Nanobody substitutions against a bacterial thioesterase domain protein

The target is a bacterial thioesterase domain-containing protein, and the sequence used may be just one domain of it. The site is a face of beta strands with adjoining loops, where a hydrophobic patch lies among charged side chains.

Target sequence: MPATDFVDDLGIQPRGFIDGNYVIELEINPRHLNVGGIVHGGVICSLLDTALARSFFYALPGKQLSAATLEMKVNFLGSAKEGILKASGRVVNRTKRTAYVEGLVENGQGRVLARGSATMMLFEESRVR

Starting nanobody (VHH) sequence: QVQLQESGGGLVQAGGSLRLSCAASGRTLFLAVMGWFRQAPGKEREFVAAISFFGSVKKYVDSVKGRFTISRDNSKNTVYLEMNSLKPEDTAVYYCGAAEGDLDAFERNEPDFYWGQGTQVTVSS

Predicted structure:
């Protein structure tokens, strides 16, 4: 996969697979906040999209396939304005060409800020994206 | 529907150790909090320990601090309670609990979370 300027620019830090879940972290800074002084919903969506997609893509066995998100749902359950956010994703179920993934975002106090799910679709790597 | 299955209970002498396990099955994703409660005969059920999804926050009732350790393995949807330096007053049925909500609500034994059927722990003097 090519380097992601967006993910790096946001400050998302990978932690890899921990207990079967793909984990990332984000230290909140002022650029992540909306005008109301809390973490922008788009930042939360970016954490979930990254964790969900990587939980599937990086878990693929040696077969060279690309993945795309067909659908993502996010339930916003809380807010944050500082500290470290952790996001996790894992594959719930897969078919030959699709996978259903689920994940969450938690702050440093164990509060769930969001839950997400997505449908991922596989493509053959023989085509360049 | 989430199903919780405890194991690891039994009879042990005071000062001994036990490790409880609780495996979740069914719709197990987003069990943000897992933990343990216990109920001795004639007493109300009491909170023992809880752990957040990432394990960054662990809470214990004061009477078990330093003796019990909670952990979880999210790849198996399982929570553990390592119980060391057991005392006769630790004798109880231990219940696994899990919730989709936050850890503070779980600790207060508030409604809308899942329970196991319990495992007996008996500590003899």
């Amino acid at each position: 996969m090519p380097a992601t300027d967006f993910v790096d620019d946001l400050g998302i830090q990978p932690r890899g697979f921990i207990d079967g879940n793909y984990v990332i972290e984000l230290e909140i800074n002022p650029r992540h906040l909306n005008v109301g002084g809390i973490v922008h919903g788009g930042v939360i969506c970016s954490l979930l999209d990254t964790a969900l997609a990587r939980s599937f893509f990086y878990a693929l066995p040696g077969k060279q396939l690309s993945a795309a998100t067909l659908e993502m749902k996010v339930n916003f359950l809380g807010s944050a304005k500082e500290g470290i956010l952790k996001a996790s994703g894992r594959v719930v179920n897969r078919t030959k060409r699709t996978a259903y993934v689920e994940g969450l975002v938690e702050n440093g106090q164990g509060r769930v800020l969001a839950r997400g799910s997505a449908t991922m679709m596989l493509f053959e790597e023989s085509r360049v994206r | 529907q989430v199903q919780l299955q405890e194991s690891g209970g039994g009879l042990v002498q005071a000062g001994g150790s036990l490790r409880l396990s609780c495996a979740a099955s069914g719709r197990t994703l987003f069990l943000a909090v897992m933990g343990w409660f216990r109920q001795a005969p004639g007493k109300e059920r009491e909170f023992v320990a809880a752990i957040s999804f990432f394990g960054s926050v662990k809470k214990y009732v004061d009477s078990v601090k330093g003796r019990f350790t909670i952990s979880r393995d999210n790849s198996k949807n399982t929570v553990y309670l390592e119980m060391n330096s057991l005392k006769p007053e630790d004798t109880a049925v231990y219940y696994c609990g899990a919730a989709e909500g936050d850890l503070d609500a779980f600790e207060r034994n508030e409604p809308d979370f899942y329970w196991g059927q319990g495992t007996q722990v008996t500590v003899s003097s």

All structures and binding outcomes here are computed predictions, not measurements. Numbering runs sequentially along each chain and follows no antibody scheme. Each design is made from, and compared with, the best so far, called the parent sequence.

At the start, the binder's CDR1 and CDR2 loops place hydrophobic side chains on the strands around target Leu104, while acidic residues of CDR3 meet target Arg111 and Arg115.

1. Leu29Ala/Phe53Trp. Predicted affinity falls. In the parent sequence, CDR1 Leu29 rests against target Arg90, Val92 and Glu102, while CDR2 Phe53 covers target Leu104 and hydrogen bonds through its backbone to Glu106. The model cannot place this variant reliably, so its contacts are unknown. Alanine may give up useful packing, or tryptophan may be too bulky.

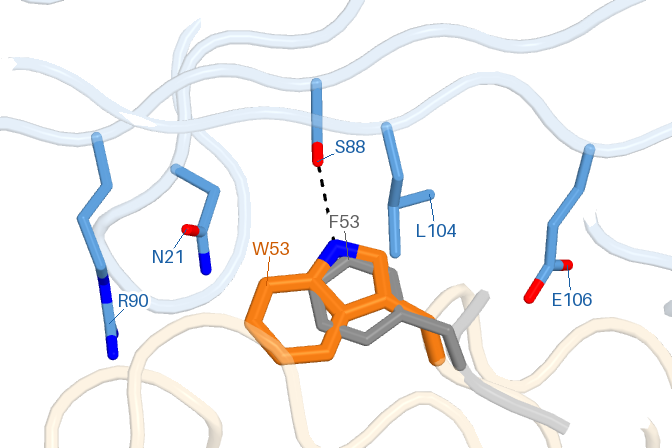
Phe53Trp near target Ser88, Leu104 and Glu106, with the old side chain gray, the new one orange and target residues blue. Throughout, dashed lines are the polar contacts of just the one model drawn; the text goes by what most predictions agree on, which may be fewer bonds.

2. Ser56Leu/Glu100Gln. By the model, this design is less likely to bind. CDR2 Ser56 only grazes target Lys86, Glu106 and Gly108, and CDR3 Glu100 lies against target Arg115, hydrogen bonding to it through the backbone. No dependable complex emerges. A greasy side chain at a polar rim and a lost negative charge beside arginine are both plausible costs.

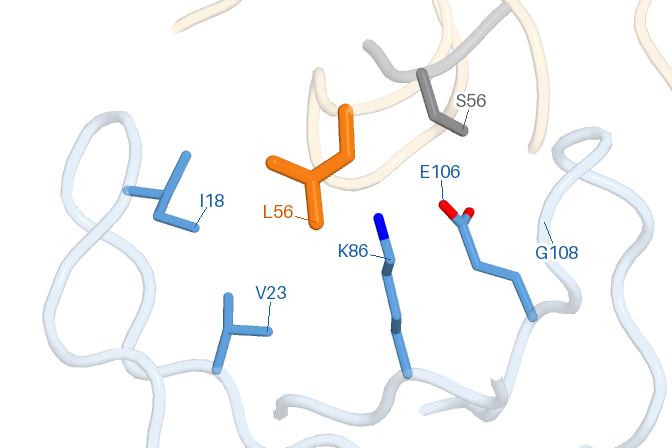
Ser56Leu beside target Lys86, Glu106 and Gly108.

3. Phe30Arg/Phe54Gln lowers predicted affinity. CDR1 Phe30 originally lies over target Glu102, Gly103 and Leu104, and CDR2 Phe54 fills a patch formed by target Val23, Lys86, Ala87, Ser88, Leu104 and Glu106. With both rings replaced, the binder's position becomes uncertain. Polar side chains are costly to bury, which may make them poor covers for this surface.

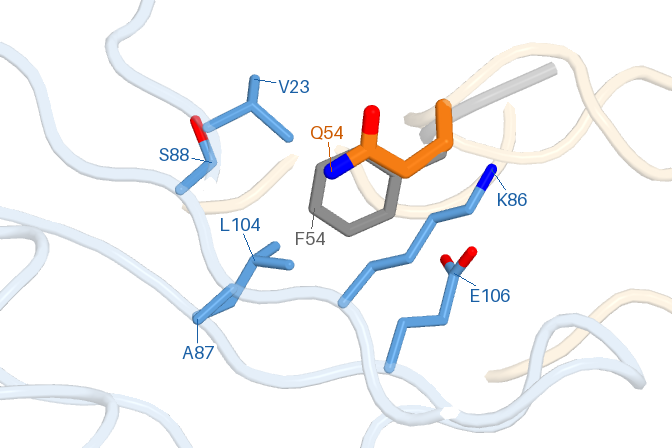
Phe54Gln, laid onto the parent's pose, among target Val23, Lys86, Leu104 and Glu106.

4. Leu29Asn/Phe30Arg. Predicted affinity drops, and the model settles on no convincing arrangement. The parent's hydrophobic CDR1 pair spans target Val92 to Leu104, and the substitutions make both members polar. Arginine could in principle pair with target Glu102, but it also brings positive charge toward target Arg90 and Arg115.

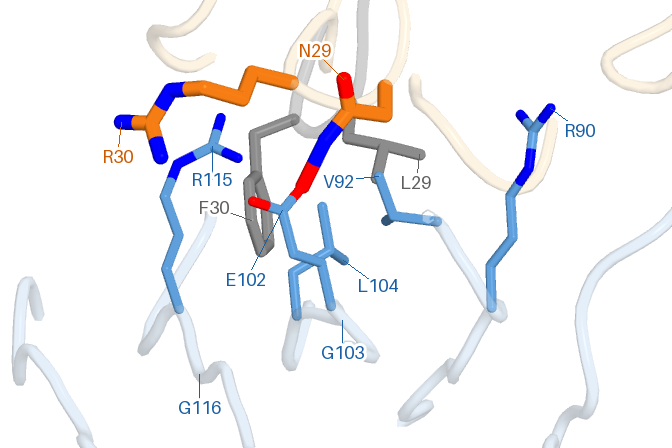
Leu29Asn/Phe30Arg with target Arg90, Val92, Glu102, Leu104 and Arg115.

5. Leu29Lys/Phe54Ile. The model finds binding less likely and gives no trustworthy new contacts. Lysine puts a positive charge where leucine leaned on target Arg90, so repulsion is possible. Isoleucine keeps binder position 54 hydrophobic, but it branches close to the backbone and may fit the patch around target Ser88 poorly.

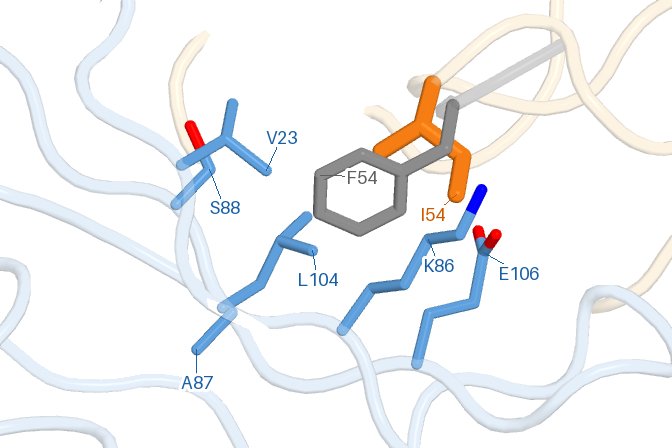
Phe54Ile, superimposed on the parent's pose, near target Lys86, Ser88 and Leu104.

6. Phe54His/Ser56Tyr. Predicted affinity falls, with the binding geometry unresolved. Histidine offers a more polar ring to the target Val23 and Leu104 surface that phenylalanine covered. Tyrosine adds considerable bulk where serine just reached target Lys86 and Glu106. Either change could be responsible.

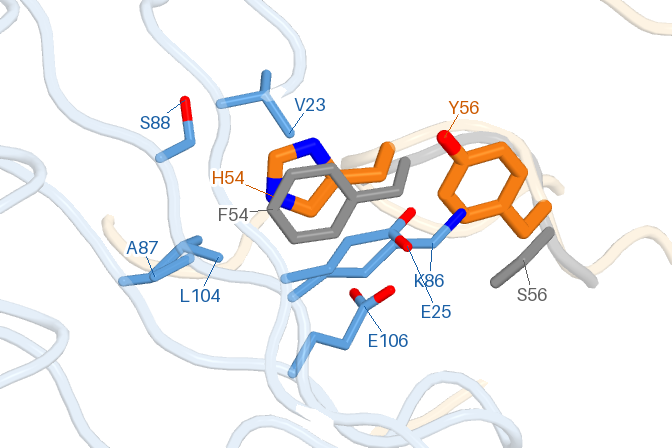
Phe54His/Ser56Tyr, laid onto the parent's pose, with target Val23, Glu25, Lys86 and Glu106.

7. Phe30Tyr/Phe54Val gives a design that is less likely to bind, by the model. Its placement is too uncertain to read contacts from. Tyrosine adds a hydroxyl to the ring that lay over target Gly103, perhaps without a partner for it. Short, branched valine may fail to reach across the patch between target Lys86 and Leu104.

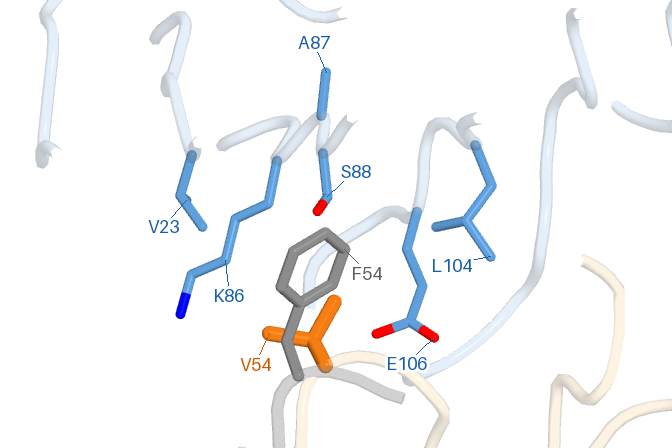
Phe54Val, overlaid on the parent's pose, near target Lys86, Ser88 and Leu104.

8. Leu29Thr/Leu103Thr. Predicted affinity declines, and no reliable complex is found. Threonine offers less hydrophobic surface than Leu29 presented to target Arg90 and Val92. CDR3 Leu103 only brushes target Gly110 in the parent sequence, so it has less contact to lose, though the two effects cannot be separated.

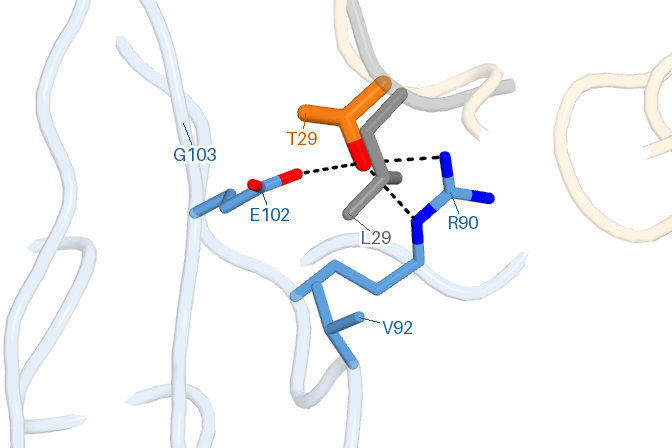
Leu29Thr beside target Arg90, Val92 and Glu102.

9. Phe30Ile/Phe54Leu. Binding is less likely by the model, which cannot orient the variant with confidence. Both side chains flanking target Leu104 stay hydrophobic, so hydrophobicity alone appears insufficient. A flat ring may matter at one of these positions, perhaps over target Gly103, where the lack of a side chain exposes the strand. The starting nanobody remains the parent sequence.

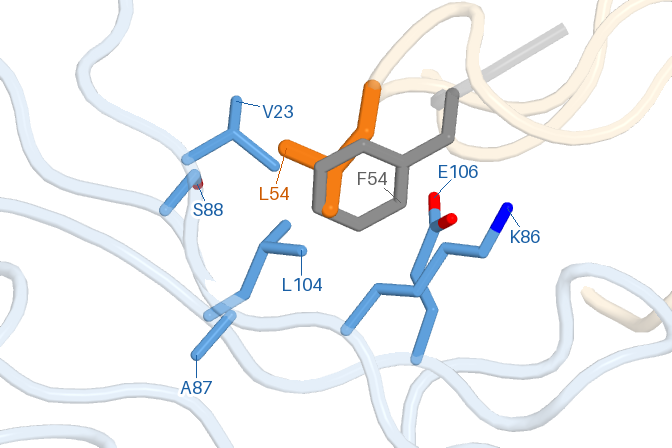
Phe54Leu among target Val23, Lys86, Ser88, Leu104 and Glu106.

10. Gly101Asn/Leu103Ile. Predicted affinity rises sharply. In CDR3, Gly101 had no stable contact, whereas Asn101 sits against target Val112, forms a backbone-to-backbone hydrogen bond with it, and hydrogen bonds to target Arg115. Ile103 turns a glancing contact with target Gly110 into close packing and another bond between backbones. Binder Ser56 also gains a hydrogen bond to target Lys86. Replacing flexible glycine and adding a beta-branched residue may hold CDR3 in a shape that pairs with the target's main chain. Both substitutions are carried forward.

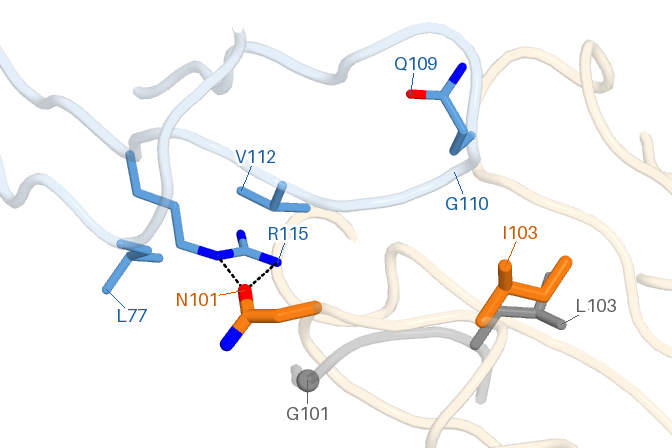
Gly101Asn/Leu103Ile with target Gly110, Val112 and Arg115.

11. Phe53Ala/Phe54Leu. This design is more likely to bind, by the model. Ala53 keeps the contact with target Leu104 and the backbone hydrogen bond to Glu106, so neither needs the ring. Leu54 no longer reaches target Val23, but covers the rest of its patch and adds a backbone hydrogen bond to Glu106. Binder Leu31 now contacts target Leu104 and bonds through its backbone to Arg115, and binder Ser52 hydrogen bonds to target Glu106. The binder loses a salt bridge from Arg27 to target Glu102 and the bond from Ser56 to target Lys86, but also sheds a like-charge approach of Asp73 to target Asp19. Smaller side chains may let the loops seat more closely. Leu54 also appeared in design 9, so its effect may depend on context, or Phe30Ile was the liability there. Both substitutions join the parent sequence.

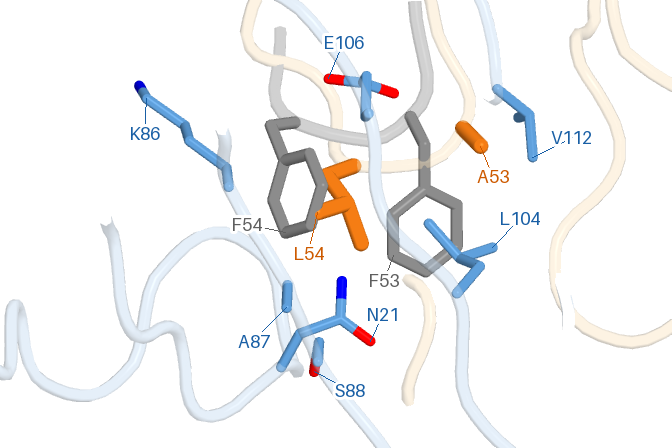
Phe53Ala/Phe54Leu near target Lys86, Ser88, Leu104 and Glu106.

12. Phe30Trp/Asp104Arg. Predicted affinity is essentially unchanged. Phe30 by now covers target Gly89 and Arg90 as well as Glu102 through Leu104. Tryptophan keeps all of this, retains the backbone bond to target Arg115 and extends to Ser88. CDR3 Asp104, initially paired with target Arg111, has no lasting contact in the current parent, and arginine here sets like charges close together. Binder Ile103 recovers its backbone bond to target Gly110, which the parent lacks. Gains and costs may cancel, or each may be small. Neither substitution is kept.

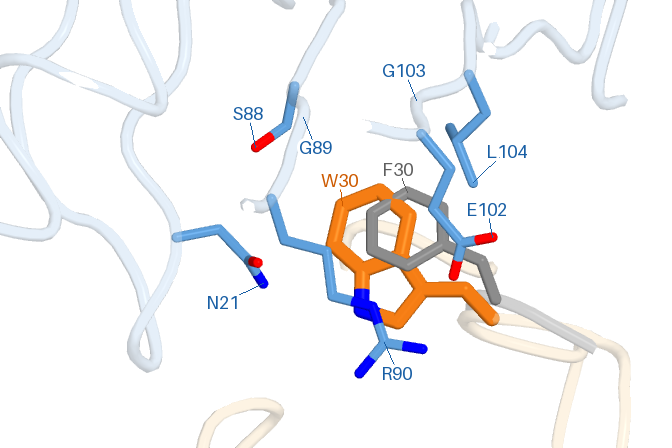
Phe30Trp over target Ser88, Gly89, Arg90, Gly103 and Leu104.

13. Phe30Trp/Ala32Tyr. Predicted affinity falls steeply. Trp30 covers the same target residues as phenylalanine but loses the backbone hydrogen bond to target Arg115, which CDR1 Tyr32, like alanine, only skims. Binder Asn101 also loses its bond to Arg115, and framework Asn74 loses its backbone pairing with target Asp19. Since tryptophan is tolerated in design 12, the bulk of tyrosine, alone or combined with it, probably disturbs the fit around Arg115. The parent sequence stands.

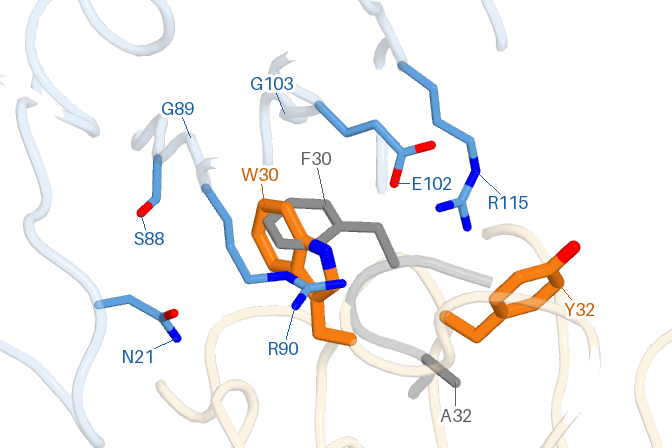
Phe30Trp/Ala32Tyr with target Gly89, Arg90, Glu102 and Arg115.

14. Ser56Thr/Val57Gly. By the model, binding becomes far less likely. Thr56 preserves serine's contact with target Lys86 and hydrogen bond to Glu106, and adds bonds to the target backbone at Asn107 and Gly110. Gly57, however, gives up most of valine's packing against target Gln109 and Gly110. CDR3 loosens too: Asn101 loses its packing and backbone bond with target Val112, and Ile103 leaves target Gly110. Binder Asp104 gains a salt bridge to target Arg111, while binder Lys59 brings a like charge near it. Valine may help seat both CDR2 and CDR3 on this target loop, and the added polar contacts apparently do not compensate. Both substitutions are dropped.

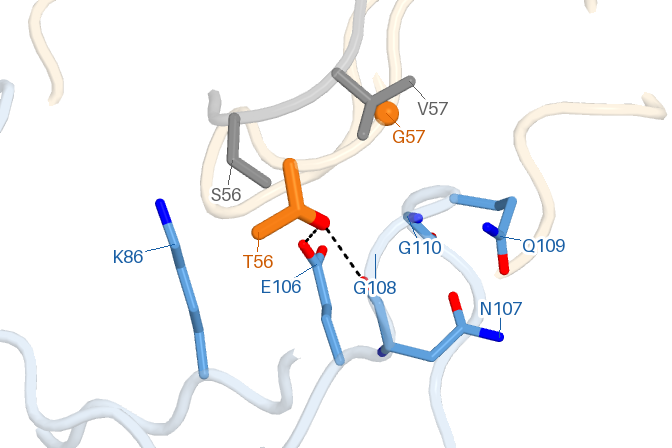
Ser56Thr/Val57Gly beside target Lys86, Glu106, Asn107, Gln109 and Gly110.

15. Phe106Val/Phe113Leu raises predicted affinity. Neither CDR3 position has a persistent target contact before or after, so the contacts do not explain the result. An indirect effect on loop shape is possible. Both substitutions are retained.

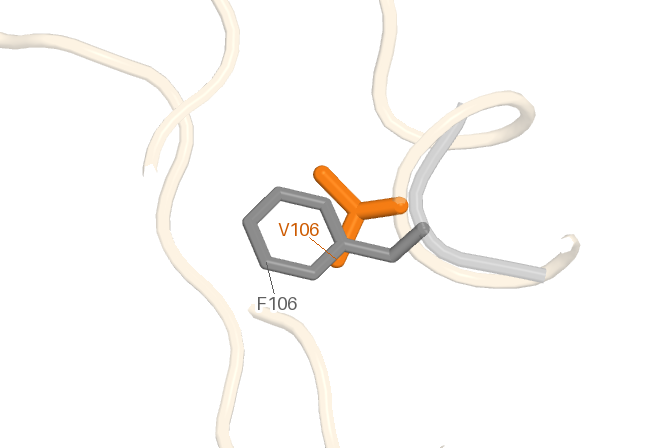
Phe106Val in the binder, with no target residue close enough to be drawn.

Design 15 is the best overall, with a confidently modelled interface and a predicted affinity far above that of the start. It carries Phe53Ala/Phe54Leu/Gly101Asn/Leu103Ile/Phe106Val/Phe113Leu.

Final sequence: QVQLQESGGGLVQAGGSLRLSCAASGRTLFLAVMGWFRQAPGKEREFVAAISALGSVKKYVDSVKGRFTISRDNSKNTVYLEMNSLKPEDTAVYYCGAAENDIDAVERNEPDLYWGQGTQVTVSS

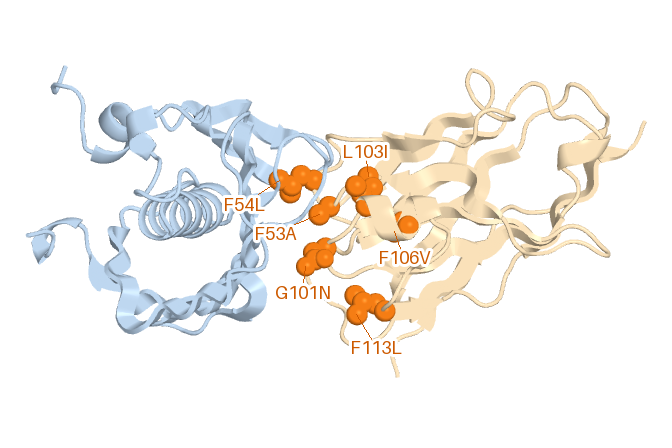
The whole final complex, with the target pale blue, the binder pale orange and side chains that differ from the start as orange spheres.

Against this target, the predictions favor hydrophobic cover around Leu104, surrounded by hydrogen bonds that often use the binder's backbone. In CDR1, that means an aromatic ring at position 30 over target Gly89 and Gly103, with phenylalanine sufficient, flanked by leucines at 29 and 31. In CDR2, compact Ala53 and Leu54 are favored as a pair, Ser52 and Ser56 supply small polar partners for target Glu106, and Val57 covers target Gln109 and Gly110. In CDR3, Asn101 and Ile103 together give the largest predicted step, lying along target Val112 and Gly110. Beside them, acidic Asp102 pairs with target Arg111, and the Glu100 backbone bonds to target Arg115.

The predictions disfavor designs with polar or charged residues at binder positions 29, 30 or 54, a bulky residue at 32, or glycine at 57, although each was tested only alongside another substitution. They also suggest that extra hydrogen bonds at the rim are a poor trade for the binder's hold on target Gly110 and Val112.